The target is a calcium-binding protein from Bacillaceae, possibly a single domain of a larger chain. The site is made mostly of loops, with adjoining strands and helices, and mixes aromatic and acidic side chains. The binder is a 116-residue nanobody, numbered sequentially rather than by an antibody scheme. All structures and binding changes here were computed, and none was observed experimentally.

Target sequence: MLNITKDLTDEFDIGRNWISIIQESVTFPFKAEVGDWQEWGSPVQEGDQVKVHRIDDFYDNLYGLIVNTRLGRKKYHLPLVDLEPIDLSKEQAAVIDDYKVWFSNR

Starting nanobody: EVQLVESGGGQVETGGSLRLSCQASGSLSSLLFVAWFRQRPGKEREFVATIQIADGSTTYGSSVKGRFTISRDNAKSTVYLQMNSLKPEDTAVYYCYAFERFSVSWGQGTQVTVSS

Folding the sequences together gives this model.
Amino acid sequence: MLNITKDLTDEFDIGRNWISIIQESVTFPFKAEVGDWQEWGSPVQEGDQVKVHRIDDFYDNLYGLIVNTRLGRKKYHLPLVDLEPIDLSKEQAAVIDDYKVWFSNR
Amino acid sequence: EVQLVESGGGQVETGGSLRLSCQASGSLSSLLFVAWFRQRPGKEREFVATIQIADGSTTYGSSVKGRFTISRDNAKSTVYLQMNSLKPEDTAVYYCYAFERFSVSWGQGTQVTVSS
Repeated sequence: MLNITKDLTDEFDIGRNWISIIQESVTFPFKAEVGDWQEWGSPVQEGDQVKVHRIDDFYDNLYGLIVNTRLGRKKYHLPLVDLEPIDLSKEQAAVIDDYKVWFSNR
Repeated sequence: EVQLVESGGGQVETGGSLRLSCQASGSLSSLLFVAWFRQRPGKEREFVATIQIADGSTTYGSSVKGRFTISRDNAKSTVYLQMNSLKPEDTAVYYCYAFERFSVSWGQGTQVTVSS
């Protein structure tokens, strides 16, 4: 796990720092699969493959980082925690996993 | 996509108060959360406050907690930011942000200037 929170005390400062780390460490765009999404009639369903183009420049304490994605020709903004990367290297995917672990325990 | 229009910005003396408004083009009930952010000159955008629409719960950035209050009026489709005990450090462009499932919207920003 990256030691990105060692000298930071504000959740929102830590969340913004994650944006920088992911942007520097992960190749964009990348493909991801949508995780367990239970809402009936949603235009984005569990198992859909989206292309993740970038992270919005902010952090929300309930939904975390929001990413800009495409499903075919449609654009969707989705929480990064709801996505599973499928074409990143092991090292890059580990950065996303580290973020998710931090967000889960924040 | 929901449209957001901010208003209420302006110039105020240290210790003063302002109330910002963010009016949404549709019902607030279609949104997951509404938040306020600010950007000081030369600084990165900073979280100020958020309100979760489903349960009304609120969260504040540490620099504004106790001085700012986020609230809403569902009938007017409007979210407010009441800013009290203003300091020169609060000088910034304030932005309203809404997350509607699968889509985000930003307002145009409103300038707040706190004079010494």

Each trial mutated the nanobody and was compared with the parent, the best design up to that point.

## Trial 1: F33S/F99Y

Phe33 in CDR1 lay against the target's Asp60 and Tyr63, and Phe99 in CDR3 against its Tyr63, Ile66 and His77. The pair was predicted to strengthen binding and became the parent. Ser33 hydrogen-bonded to Asp60, while Tyr99 kept the ring contacts and added a hydrogen bond to the His77 backbone. Both new hydroxyls found partners, though this trial could not divide the credit.

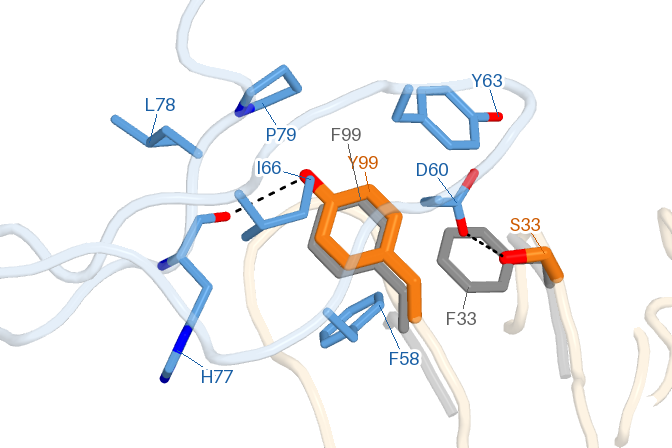
F33S/F99Y near target Asp60, Tyr63 and His77, with old side chains gray, new ones orange and target residues blue. Each close-up shows one of several predicted models, with close polar atoms joined by dashes; the text follows the consensus of the predictions, so the two can differ.

## Trial 2: S103Y

Ser103 in CDR3 only grazed the target's His77. Tyrosine was predicted to be tolerated without benefit, so the parent stayed. The ring reached the target's Tyr76, but this peripheral contact apparently added little.

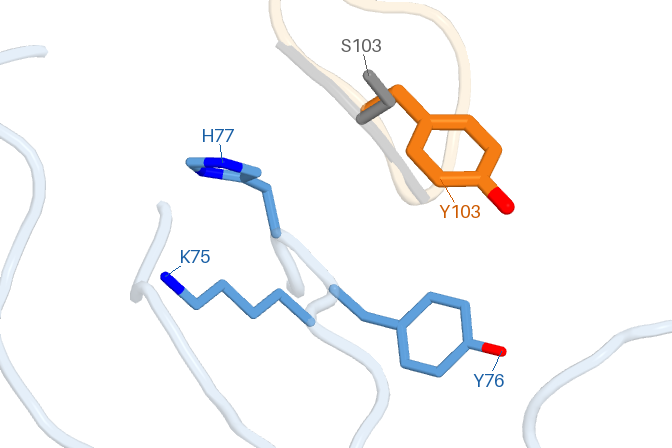
S103Y beside target Lys75, Tyr76 and His77.

## Trial 3: L32S

Leu32 in CDR1 rested on the target's Tyr63. The serine variant was a better predicted binder and became the parent. Ser32 kept that contact and hydrogen-bonded to the target's Asp60, whose carboxylate probably favored a second small donor. The pose also shifted, bringing the binder's Thr50 onto target Phe58 and its Tyr99 onto Asp60, so the gain may not have been purely local.

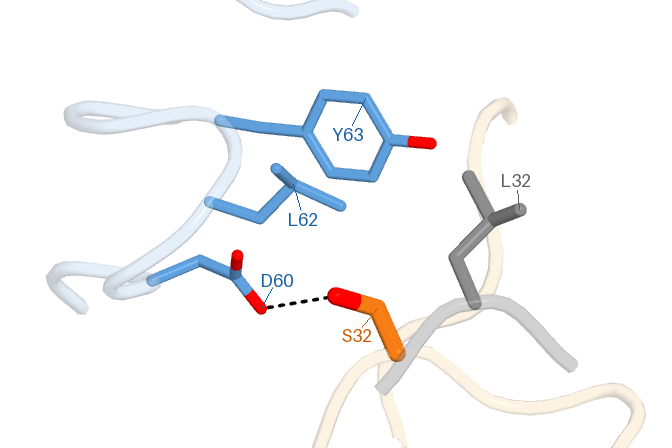
L32S beside target Asp60, Leu62 and Tyr63.

## Trial 4: Y99L

Tyr99 touched the target's Asp60, Tyr63, Ile66 and His77, and hydrogen-bonded to the His77 backbone. Leucine was expected to reduce affinity and was dropped. It reached only Asp60 and Ile66, suggesting that a shorter aliphatic side chain could not span this pocket.

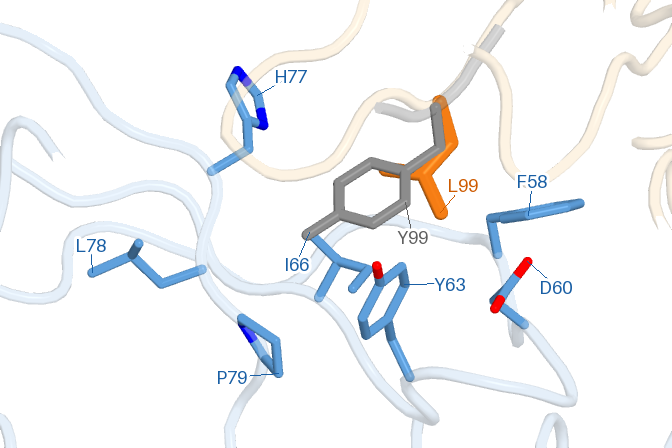
Y99L among target Asp60, Tyr63, Ile66 and His77.

## Trial 5: S33T/S57T

Ser33 touched the target's Phe58 and hydrogen-bonded to its Asp60, while Ser57 in CDR2 brushed its Asn61. The pair was predicted to weaken binding greatly and was discarded. Thr33 made only faint contact with Asp60, and Thr57 had no lasting partner. An extra methyl at 33 may have spoiled a tight fit, but neither mutation was tested alone.

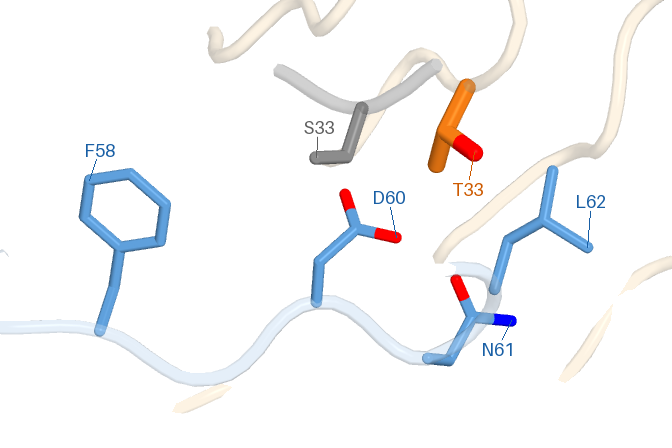
S33T near target Phe58, Asp60 and Asn61.

## Trial 6: R101W

Arg101 in CDR3 lay along the target's Trp37 and Tyr63 and formed a salt bridge with its Asp82. Tryptophan gave a poorer predicted binder, and arginine stayed. The indole touched target Trp37, Glu39, Ser42 and Tyr63, but this broader coverage apparently did not repay the lost bond to Asp82.

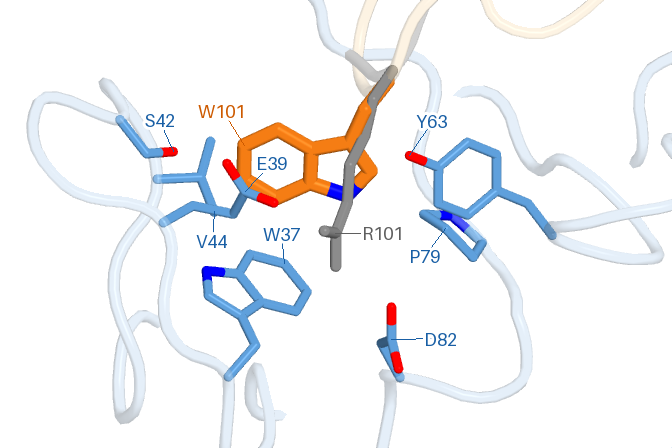
R101W among target Trp37, Glu39, Tyr63 and Asp82.

## Trial 7: Y99F

Tyr99 bridged the target's Asp60, Tyr63, Ile66 and His77, with a hydrogen bond to the last one's backbone. Reverting to phenylalanine was predicted to weaken binding, so tyrosine was kept. The ring held its other contacts but lost His77 altogether. Since only the hydroxyl was removed, that hydrogen bond likely mattered.

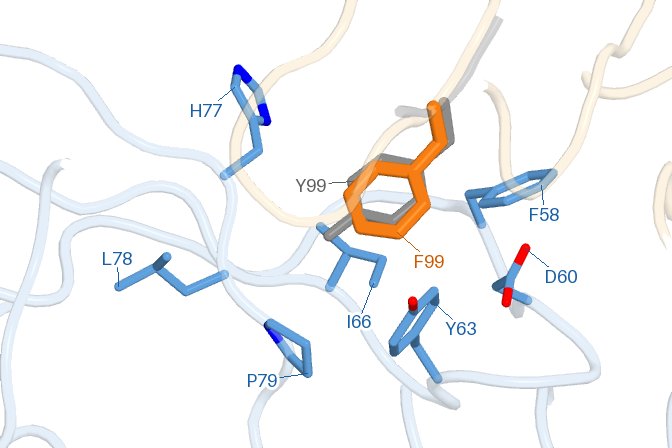
Y99F near target Tyr63, Ile66 and His77.

## Trial 8: Y97V

Tyr97 in CDR3 sat against the target's Phe58. Valine was predicted to be severely damaging and was not kept. It still touched Phe58, but the binder's Ala35 and Thr50 no longer did. The large ring probably helped seat Phe58 against the nanobody.

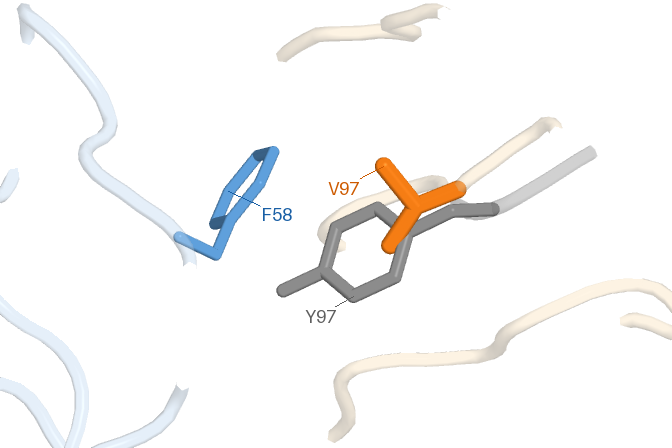
Y97V beside target Phe58.

## Trial 9: S57E/Y99L

Ser57 skimmed the target's Asn61, and Tyr99 spanned its Asp60, Tyr63, Ile66 and His77. Together the mutations were expected to reduce affinity sharply, and the parent stood. Glu57 hydrogen-bonded to Asn61, but Leu99 again lost Tyr63 and His77, and the binder's Arg101 lost its salt bridge. The drop exceeded that of Y99L alone, so glutamate may have added a penalty near this acidic loop.

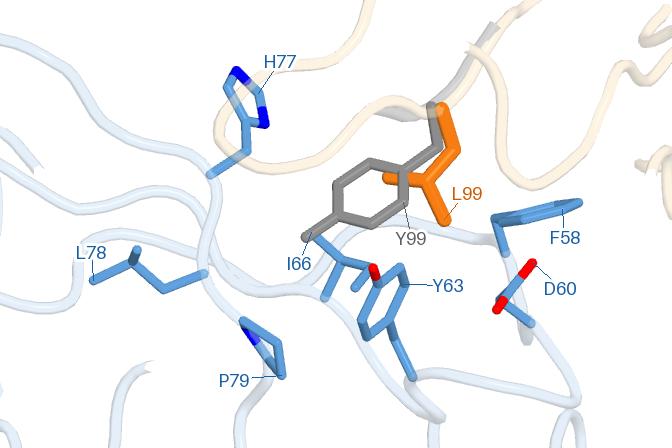
Y99L with target Asp60, Tyr63, Ile66 and His77.

## Trial 10: S32N/S33Y

Both serines hydrogen-bonded to the target's Asp60, with Ser32 also touching its Tyr63 and Ser33 its Phe58. The variant was a far poorer predicted binder and was set aside. Its pose was too uncertain for contacts to be read. Larger side chains may have crowded the Asp60 loop, but neither could be singled out.

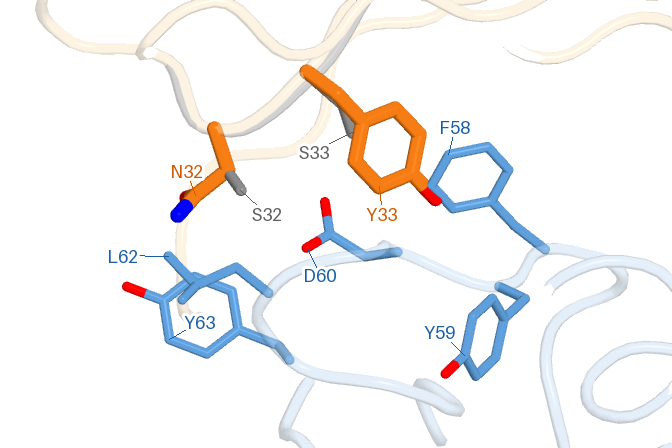
S32N/S33Y superimposed on the parent's pose, near target Phe58, Asp60 and Tyr63.

## Trial 11: R101Y

Arg101 paired with the target's Asp82 and leaned on its Trp37 and Tyr63. Tyrosine left predicted affinity about unchanged, and the parent was retained. It hydrogen-bonded to target Gln38 and Asp82 and contacted Tyr63 and Pro79. Set beside R101W, this suggested that a polar bond to Asp82 mattered more than positive charge.

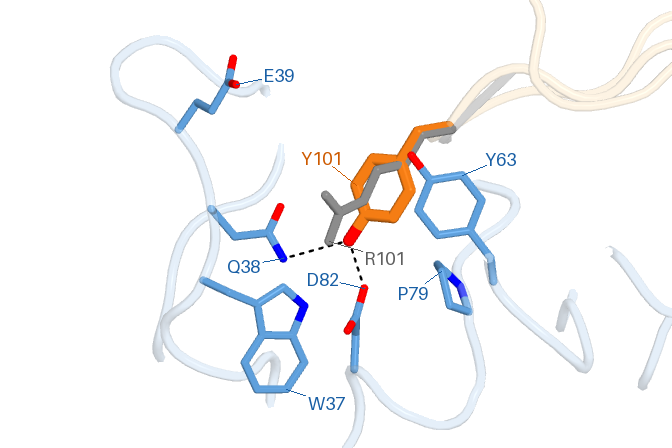
R101Y among target Gln38, Tyr63, Pro79 and Asp82.

## Trial 12: A35W

Ala35 in CDR1 touched the target's Phe58. Tryptophan was predicted to weaken binding substantially and was rejected. It reached target Phe12, Phe58, Tyr59 and Asp60, but the binder's Thr50 lost Phe58 and its Tyr99 lost Asp60. The bulky indole probably intruded on the space that Phe58 needed.

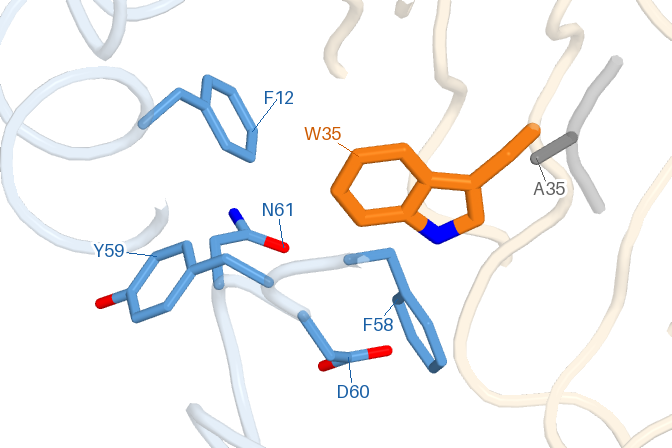
A35W near target Phe12, Phe58, Tyr59 and Asp60.

## Trial 13: Y97L/V104Y

Tyr97 contacted the target's Phe58, and Val104 in CDR3 its His77. The combination was expected to reduce affinity and was not carried forward. Leu97 still met Phe58, while Tyr104 hydrogen-bonded to target Asp56 and touched Phe58, Ile66 and His77. As with Y97V, the binder's Thr50 lost Phe58, hinting that removal of the ring at 97 was costly, though neither mutation was isolated.

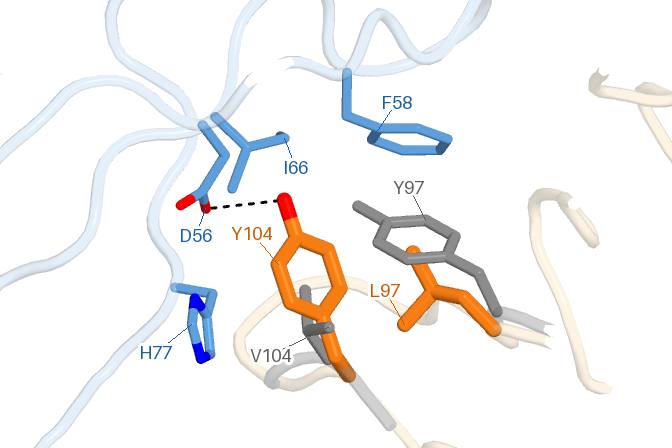
Y97L/V104Y near target Asp56, Phe58, Ile66 and His77.

## Trial 14: S32D

Ser32 hydrogen-bonded to the target's Asp60 and touched its Tyr63. Aspartate made a much poorer predicted binder, so serine stayed. Asp32 hydrogen-bonded to Tyr63 instead and lost Asp60, plausibly because the carboxylates repelled each other.

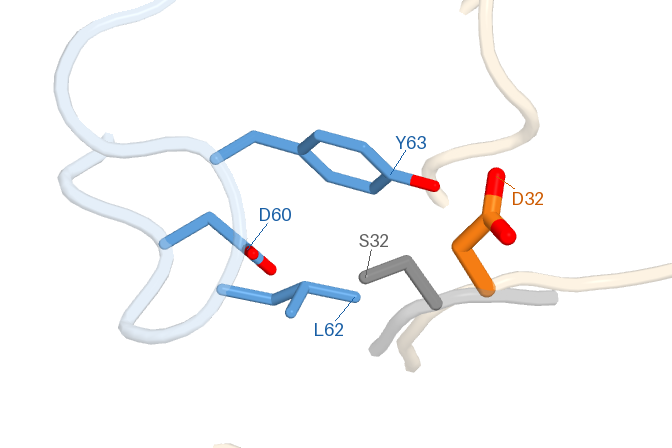
S32D beside target Asp60 and Tyr63.

## Trial 15: T50D

Thr50 in CDR2 lay against the target's Phe12 and Phe58. Aspartate was predicted to be highly damaging and was dropped. It touched the same rings, so the contacts explained little. Burying a charge against these nonpolar side chains was the likely cost.

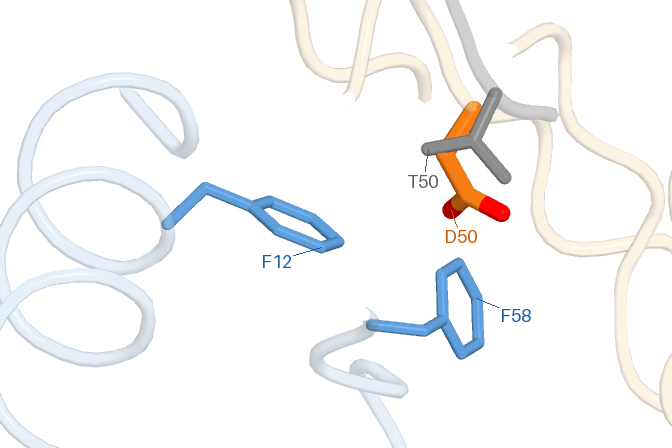
T50D beside target Phe12 and Phe58.

## Trial 16: F102N

Phe102 in CDR3 nestled among the target's Trp37, Pro43, Val44 and Leu78, with a main-chain hydrogen bond to its His77. Asparagine was predicted to weaken binding and was discarded. It kept the main-chain bond and touched target Tyr76 and Leu78, but lost the rest. A small amide probably filled this hydrophobic pocket poorly.

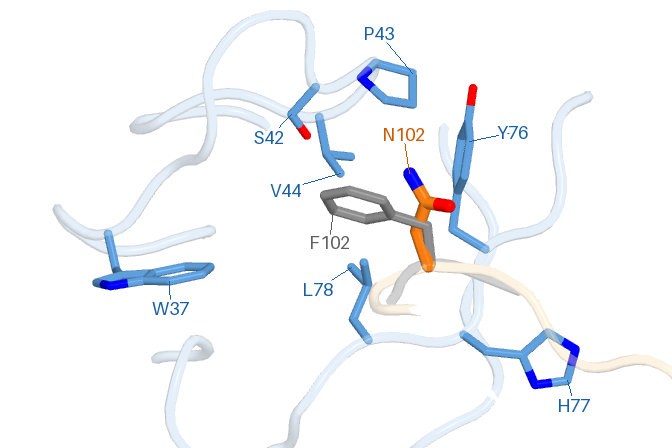
F102N among target Trp37, Pro43, Val44, His77 and Leu78.

## Trial 17: T59P

Thr59 in CDR2 rested on the target's Phe12. Proline was expected to enhance affinity greatly and was adopted. It touched the same residue, while the binder's Arg101 and Phe102 lost target Trp37, so the contacts did not explain the gain. Proline may have stiffened the backbone or offered Phe12 a better nonpolar face.

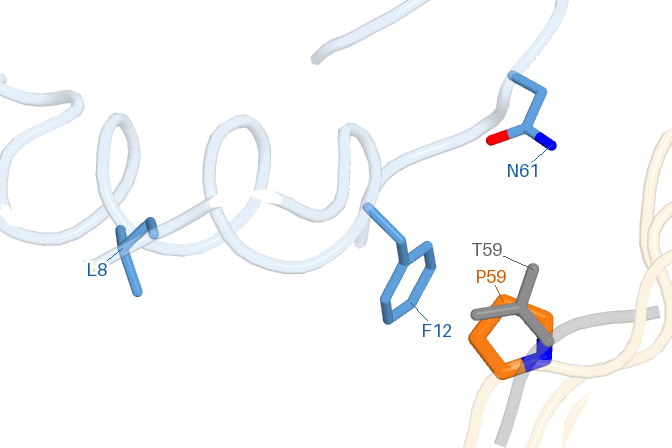
T59P near target Leu8, Phe12 and Asn61.

## What the target wants

The best design carried L32S/F33S/T59P/F99Y. It was a far better predicted binder than the start, with a confidently modelled interface.

Final nanobody: EVQLVESGGGQVETGGSLRLSCQASGSLSSLSSVAWFRQRPGKEREFVATIQIADGSTPYGSSVKGRFTISRDNAKSTVYLQMNSLKPEDTAVYYCYAYERFSVSWGQGTQVTVSS

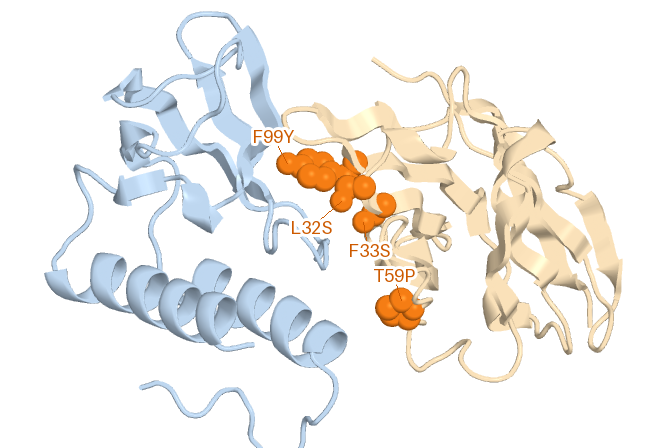
The final complex, with the target pale blue, the binder pale orange and side chains that differ from the start shown as orange spheres.

Around the target's Phe12 and Phe58, the predictions favored a snug, uncharged surface on the binder: a large aromatic at 97, a small residue at 35, threonine over aspartate at 50, and proline at 59. Framework Phe37 and Phe47 completed this surface but were never varied. The target's Asp60 was best met by small hydrogen-bond donors, the serines at binder positions 32 and 33.

In CDR3, the predictions favored tyrosine at 99, with both its ring and its hydroxyl for the target's His77 backbone. Position 101 suited arginine or tyrosine, either of which reached the target's Asp82, and 102 suited a hydrophobic ring against target Pro43, Val44 and Leu78.

The predictions argued against acidic residues at 32 or 50, bulk at 35, loss of the rings at 97, 99 or 102, and probably enlargement of the serine pair. Extra contacts alone did not improve predicted binding, especially when they displaced existing ones.